User: What is the target? Here are the sequences.

Target: METVQMTSLLERLLQSHTDLLSLGERKTEVLKSGDMKSLDVLLKEEDLQVKRLQQIEKERLVKFVNVTLGDVLEQVEEPQKERLLNLQNRLINIYDDLKDRNQLNQVLLEQSLQYVNMSLSMMQPQSEHVTYNQTKKNPYHNNAASLFDSKA

Starting binder: PSESESGEELLEGRKAQEGLVELKKFVPYALGKIAELKSEEEREELREEVEEYKENALEIVDEVLDRLLEMIDSA

Co-folded model of the target and the binder:
Amino acid sequence: METVQMTSLLERLLQSHTDLLSLGERKTEVLKSGDMKSLDVLLKEEDLQVKRLQQIEKERLVKFVNVTLGDVLEQVEEPQKERLLNLQNRLINIYDDLKDRNQLNQVLLEQSLQYVNMSLSMMQPQSEHVTYNQTKKNPYHNNAASLFDSKA
Amino acid sequence: PSESESGEELLEGRKAQEGLVELKKFVPYALGKIAELKSEEEREELREEVEEYKENALEIVDEVLDRLLEMIDSA
Repeated sequence: METVQMTSLLERLLQSHTDLLSLGERKTEVLKSGDMKSLDVLLKEEDLQVKRLQQIEKERLVKFVNVTLGDVLEQVEEPQKERLLNLQNRLINIYDDLKDRNQLNQVLLEQSLQYVNMSLSMMQPQSEHVTYNQTKKNPYHNNAASLFDSKA
Repeated sequence: PSESESGEELLEGRKAQEGLVELKKFVPYALGKIAELKSEEEREELREEVEEYKENALEIVDEVLDRLLEMIDSA
């Protein structure tokens, strides 16, 4: 019975996912503010945390070949069973929170790219394939520096 | 329900975010170069720089880089 090793592993996984969620929350604020220097720093911090998570997962696969948490739960007695179930529930919840946070951050990233693309398009309306609605635009007017000043 | 795929999803989104960081630096740089083009040699050099960037970038930034190429050709 490997209950102590499984409990320690789950606690480390939970902490790793918690650290990643915290990074994801900071990333949301940075994407909203457009602070690319801070985003770059956060991405480097995330690299280290992802590598740590991958090492924990490798350890799990080596130590628990073909053994699931469900298998361990059927073999343990109270109070350790209750502890493992609590850790499992917390892992499920933080995994869902992390997934939701990553989806939000992806949307914010896509919006930032759309803004850049639209800003460039407004500088050269004649270069777009679909320009029928804006045939009277003055190209020199659209290249005013104010188009670039609106975002940082 | 820990899955090994959570690491891969993070890595995929991560590269897109790196691309945004670099693009936000590259676009103002390229626009400044376009504004100062004086010769066909300078135009071709800038076009090659953008094409090389595009070869190493993710597809999500291709549309922006293609617009820069169009602006280079129209300048």

Reply: It is the flagellar protein FlgN from Bacillaceae, or possibly one domain of it. Structures here are models, and every effect on binding comes from a computed interface score rather than an experiment.

User: Where is the site?

Reply: It is a largely helical surface, mixing hydrophobic target residues such as Met36, Leu113 and Leu120 with polar ones such as Asp47 and Asn117. The binder meets it with helices 1 and 3, and the starting design is the current lead.

User: What do Val21→Asp and Leu31→Val do to the binder?

Reply: Predicted binding is greatly reduced. Binder Val21 rests against target Leu39 and Asp40, and binder Leu31 against target Leu120 and Met123. The variant cannot be placed reliably. Aspartate may repel Asp40 and valine may fall short, but their effects cannot be separated.

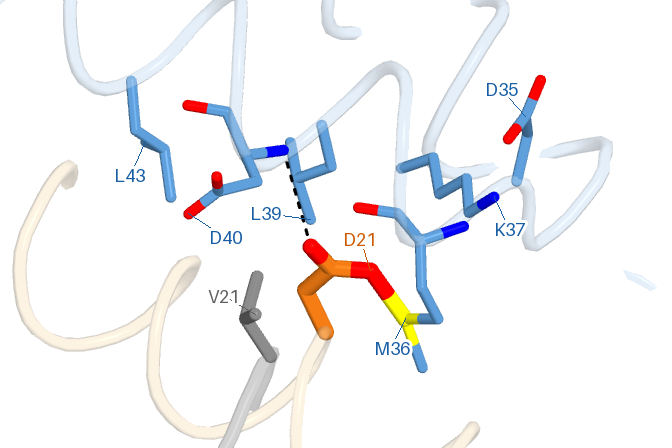
Val21→Asp near target Leu39 and Asp40, with the old side chain gray, the new one orange and target residues blue. Dashes in these pictures mark polar contacts in a single prediction; the text counts only contacts that most of the models share.

User: What about Leu31→Phe with Ser74→Gly?

Reply: This variant is far inferior by the score, and its placement is uncertain. Phenylalanine may fit poorly against target Leu120 and Met123. Binder Ser74 only grazes target Gln124, though glycine could loosen helix 3.

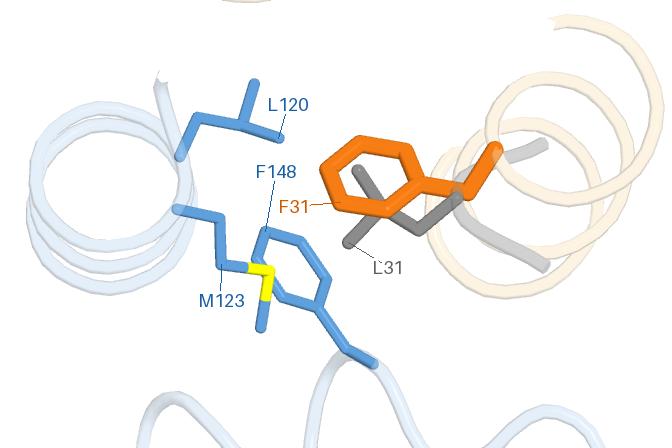
Leu31→Phe near target Leu120, Met123 and Phe148.

User: And Met71→Thr?

Reply: Predicted binding is reduced. Binder Met71, in helix 3, reaches target Met123 and Gln124. No dependable model of the variant emerges, but short, branched threonine probably lacks that reach.

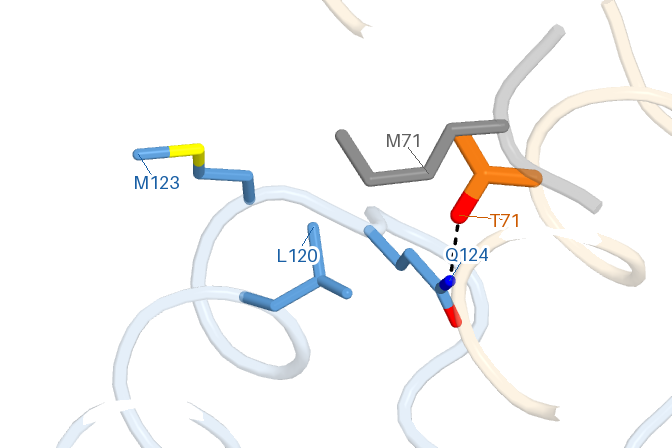
Met71→Thr near target Leu120, Met123 and Gln124.

User: How does Glu63→Phe fare?

Reply: It is inferior by the score. Binder Glu63 hydrogen-bonds to target Asn117. Phenylalanine touches Asn117 and adds target Leu113, but cannot form that bond, and binder Met71 loses target Met123. The ring's bulk may shift helix 3.

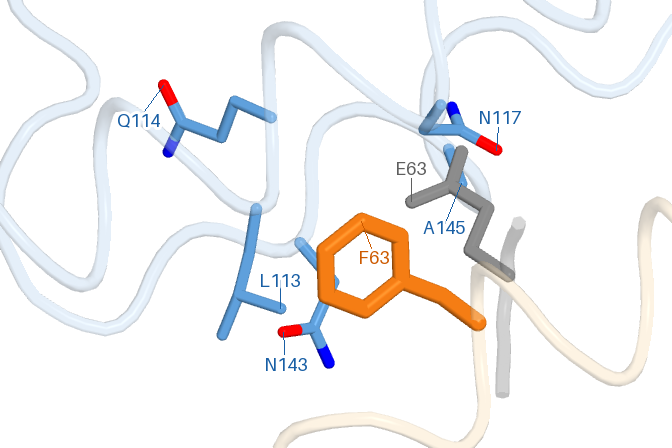
Glu63→Phe near target Leu113 and Asn117.

User: What happens with Leu10→Ile and Arg67→Glu?

Reply: Predicted binding is essentially unchanged, so neither is kept. Binder Ile10 retains target Leu20 and Val50 and adds Glu46. Binder Glu67 retains target Leu120 and Ser121 but loses arginine's hydrogen bond to Asn117. A like-charge approach between binder Glu18 and target Asp47 also disappears, so gains and losses may cancel.

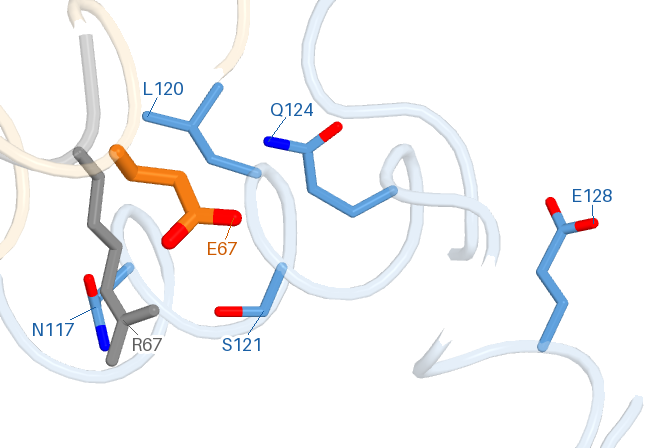
Arg67→Glu near target Asn117, Leu120 and Ser121.

User: Suppose we combine Ser2→Tyr, Ala16→Tyr and Lys24→Trp?

Reply: The variant is about level by the score, and the current lead stays. Binder Tyr2 finds target Leu13 and Leu91, while binder Tyr16 leans on target Leu109, which alanine only brushes. Binder Trp24 keeps target Met36 but trades Val116 for Lys37, and binder Met71 loses target Met123. The added aromatic surface brings no net benefit.

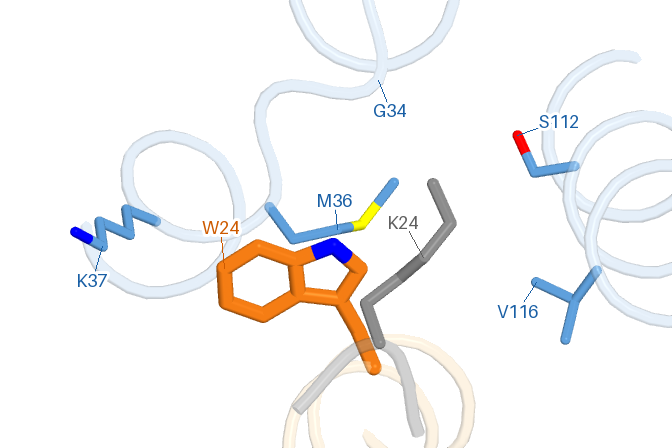
Lys24→Trp near target Met36, Lys37 and Val116.

User: What of Ala16→Gly with Leu23→His?

Reply: Predicted binding is sharply reduced, with no trustworthy placement. The original residues only skim target Leu109 and Leu113, respectively, so contacts explain little. Glycine may weaken helix 1, or histidine may disturb the binder's own packing.

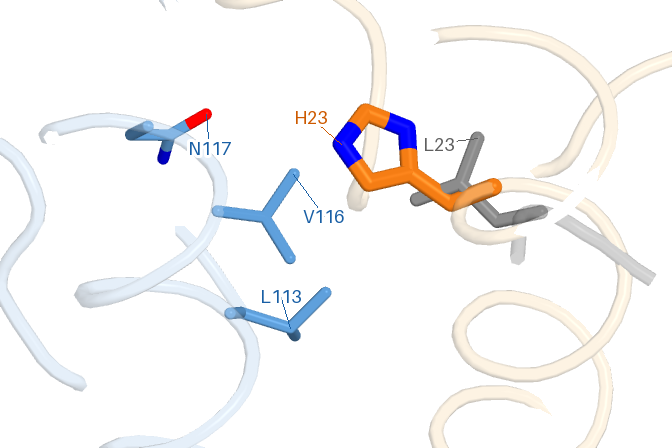
Leu23→His near target Leu113, Val116 and Asn117.

User: Does Ser2→Thr matter?

Reply: Predicted binding is effectively unchanged, and serine stays. This binder loop residue has no stable target contact, and threonine merely grazes target Tyr95.

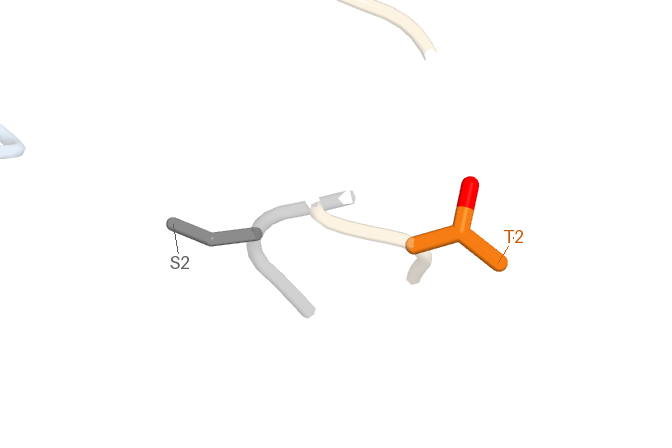
Ser2→Thr, with the old binder overlaid on the new pose and no target residue near enough to draw.

User: How about Val21→Ile, Leu31→Asp and Glu63→Ile?

Reply: Together they are inferior by the score, and the new contacts are uncertain. Isoleucine adds bulk beside target Leu39 and Asp40, aspartate brings charge to hydrophobic target Leu120 and Met123, and binder Ile63 cannot hydrogen-bond to target Asn117. Any of these could contribute.

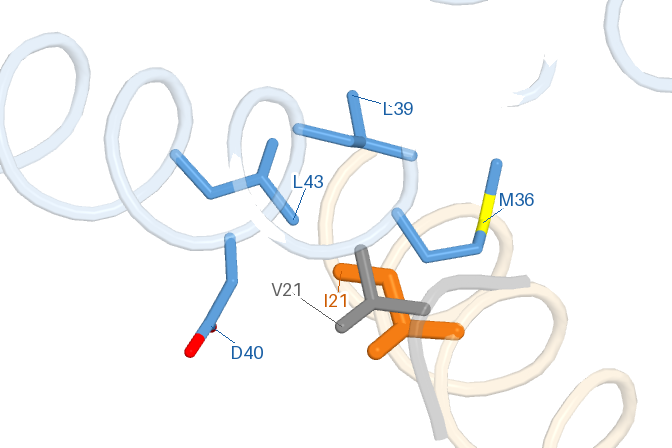
Val21→Ile near target Leu39, Asp40 and Leu43.

User: And Leu23→Gln with Glu70→Gln?

Reply: Predicted binding is heavily reduced, leaving no convincing pose. Binder Leu23 and Glu70 have only glancing contact with target Leu113 and Gln124, respectively. Both variants with a polar residue at binder position 23 fare badly, which suggests a structural role for leucine, though neither isolates it.

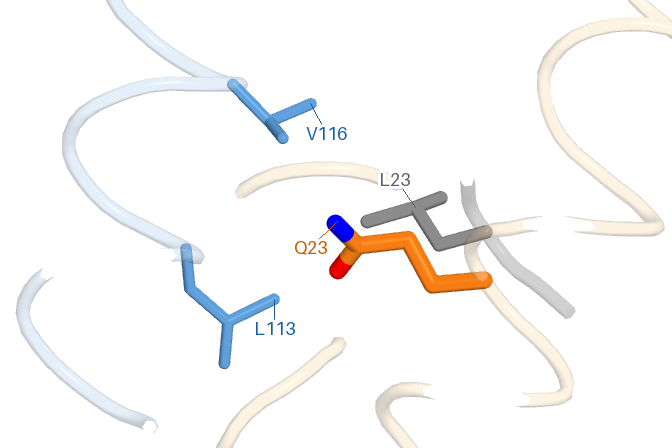
Leu23→Gln near target Leu113 and Val116.

User: What does Lys24→His do?

Reply: Predicted binding is greatly improved, and this variant becomes the current lead. Binder His24 keeps target Met36 but gives up Val116. Elsewhere, binder Arg67 gains target Gln124, while binder Leu10 and Met71 lose target Leu20 and Met123, respectively. These contacts do not explain the gain. A compact, mostly neutral side chain may suit this hydrophobic spot better than lysine or bulky tryptophan.

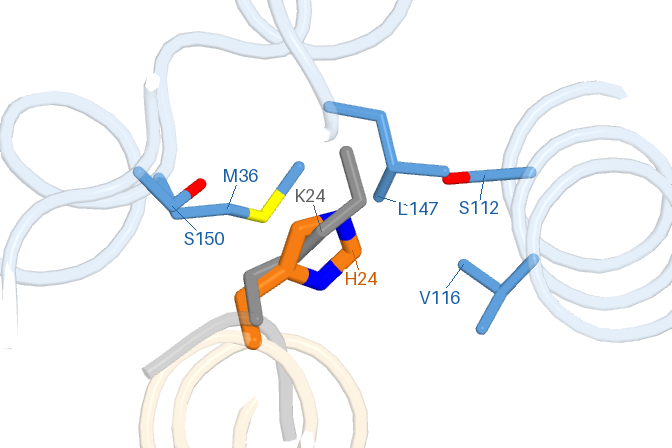
Lys24→His near target Met36 and Val116.

User: What about Glu18→Arg with Glu63→Pro?

Reply: The pair is superior by the score, and both join His24 in the current lead. Binder Glu18 only brushes target Leu43, whereas arginine lies against it and forms a salt bridge with target Asp47. Binder Pro63 retreats from target Asn117, and binder Arg14 gains target Glu46 while losing a hydrogen bond to Leu43's backbone. The charge reversal is a plausible cause, but is not tested alone.

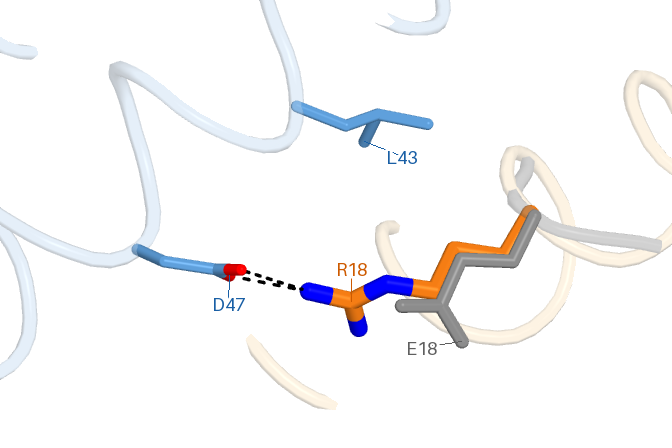
Glu18→Arg near target Leu43 and Asp47.

User: And Tyr29→Phe with Pro63→His?

Reply: By the score, that is far inferior. Binder position 29 has no lasting target contact either way. Binder His63 restores contact with target Asn117, and binder Pro28 gains target Phe148, so contacts do not account for the drop. A ring at 63 may be awkward, as with phenylalanine, or Tyr29's hydroxyl may matter within the binder.

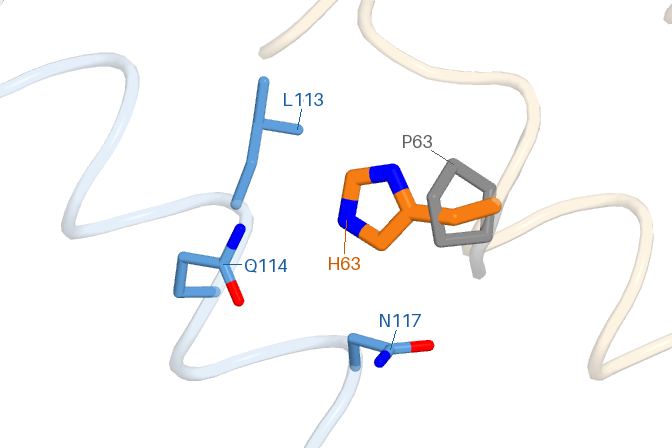
Pro63→His near target Leu113, Gln114 and Asn117.

User: How do Leu10→Phe and His24→Val compare?

Reply: They leave predicted binding about unchanged and are not carried forward. Binder Phe10 exchanges target Leu20 for Glu46 and Val50, binder Val24 keeps target Met36, and binder Gln17 loses target Leu109. Valine may be another acceptable compact residue at 24, unless phenylalanine masks a cost.

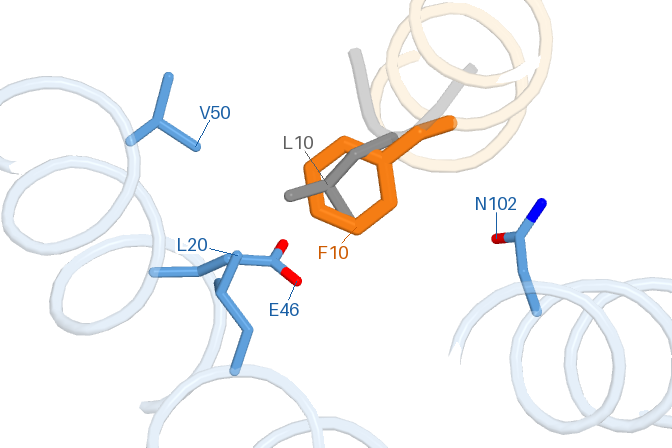
Leu10→Phe near target Leu20, Glu46 and Val50.

User: What about Leu31→Glu alone?

Reply: Predicted binding is reduced. In the current lead, binder Leu31 touches target Leu120, Met123 and Phe148, while glutamate keeps only Leu120. Binder Arg67 also loses its hydrogen bond to target Asn117. This greasy patch seems to prefer leucine's shape and lack of charge, consistent with the other variants here.

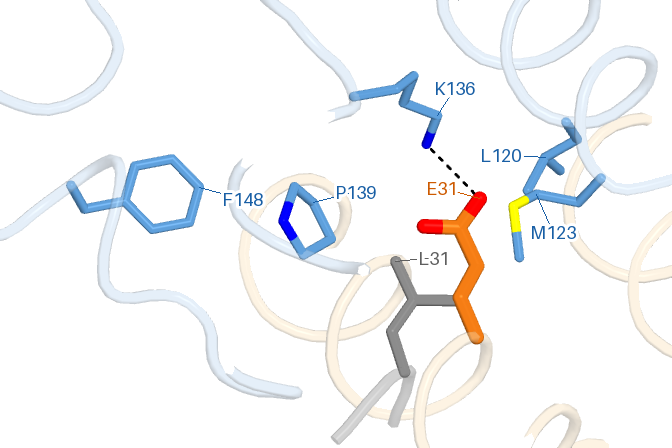
Leu31→Glu near target Leu120, Met123 and Phe148.

User: And Leu10→Tyr, Gly13→Leu and Glu70→Ser?

Reply: Predicted binding is improved, and all three enter the current lead. Binder Tyr10 leaves target Leu20 for Glu46, Val50 and Asn102, hydrogen-bonding to Glu46 as phenylalanine cannot. Binder Leu13 reaches target Asn102 and Gln106, where glycine makes no stable contact. Binder Ser70 turns a glancing contact with target Gln124 into a hydrogen bond. Binder His24 and Pro28 gain target Phe148, although binder Gln17 loses target Leu109. No single mutation can take the credit.

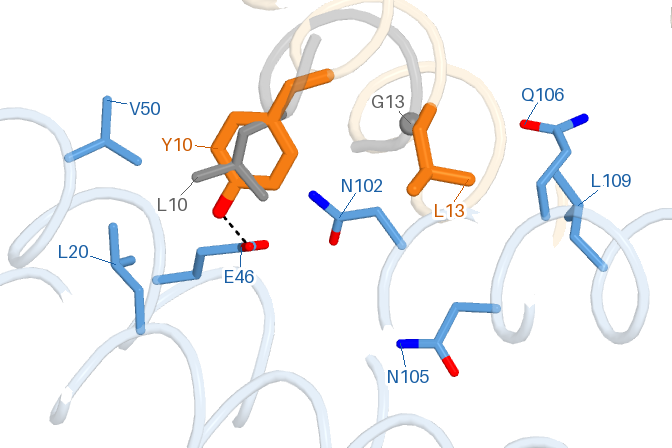
Leu10→Tyr and Gly13→Leu near target Glu46, Val50, Asn102 and Gln106.

User: Which design is best overall?

Reply: That last variant, carrying Leu10→Tyr, Gly13→Leu, Glu18→Arg, Lys24→His, Glu63→Pro and Glu70→Ser. It is far superior to the start by the score, and its interface is modelled with confidence.

Final binder: PSESESGEEYLELRKAQRGLVELHKFVPYALGKIAELKSEEEREELREEVEEYKENALEIVDPVLDRLLSMIDSA

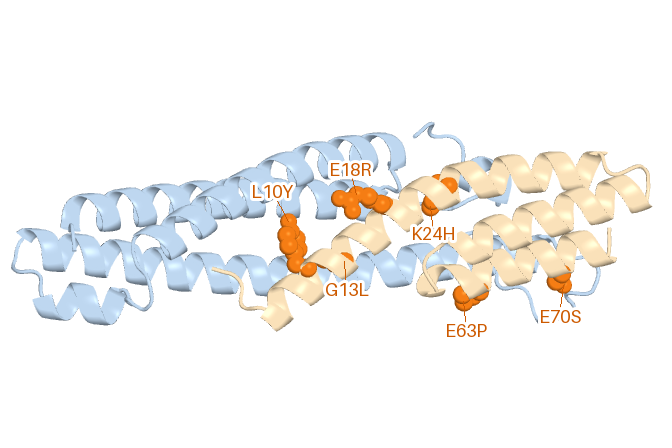
The final complex, with the target pale blue, the binder pale orange and side chains that differ from the start as orange spheres.

User: What does this target want from a binder?

Reply: The predictions favor a hydrophobic middle with matched polar groups around it. Binder Leu20, Val21, Val27, Ile60, Val64 and Leu68 cover the target's nonpolar surface, though most are never varied. Single mutations support leucine at binder position 31 and methionine at 71, both facing target Leu120 and Met123, and histidine over lysine at 24, beside target Met36.

Binder Arg14 and Arg18 pair with target Asp47, binder Gln17 hydrogen-bonds to target Lys27, and binder Arg67 to target Asn117 and Gln124. Tyrosine at binder position 10, leucine at 13 and serine at 70 are favored as a group, adding hydrogen bonds and coverage near the ends of the site.

The predictions disfavor acidic residues at binder position 31, a short side chain at 71 and bulky rings at 63. With less certainty, since they appear only in combinations, they also argue against aspartate at 21, polar residues at 23 and new glycines within the helices.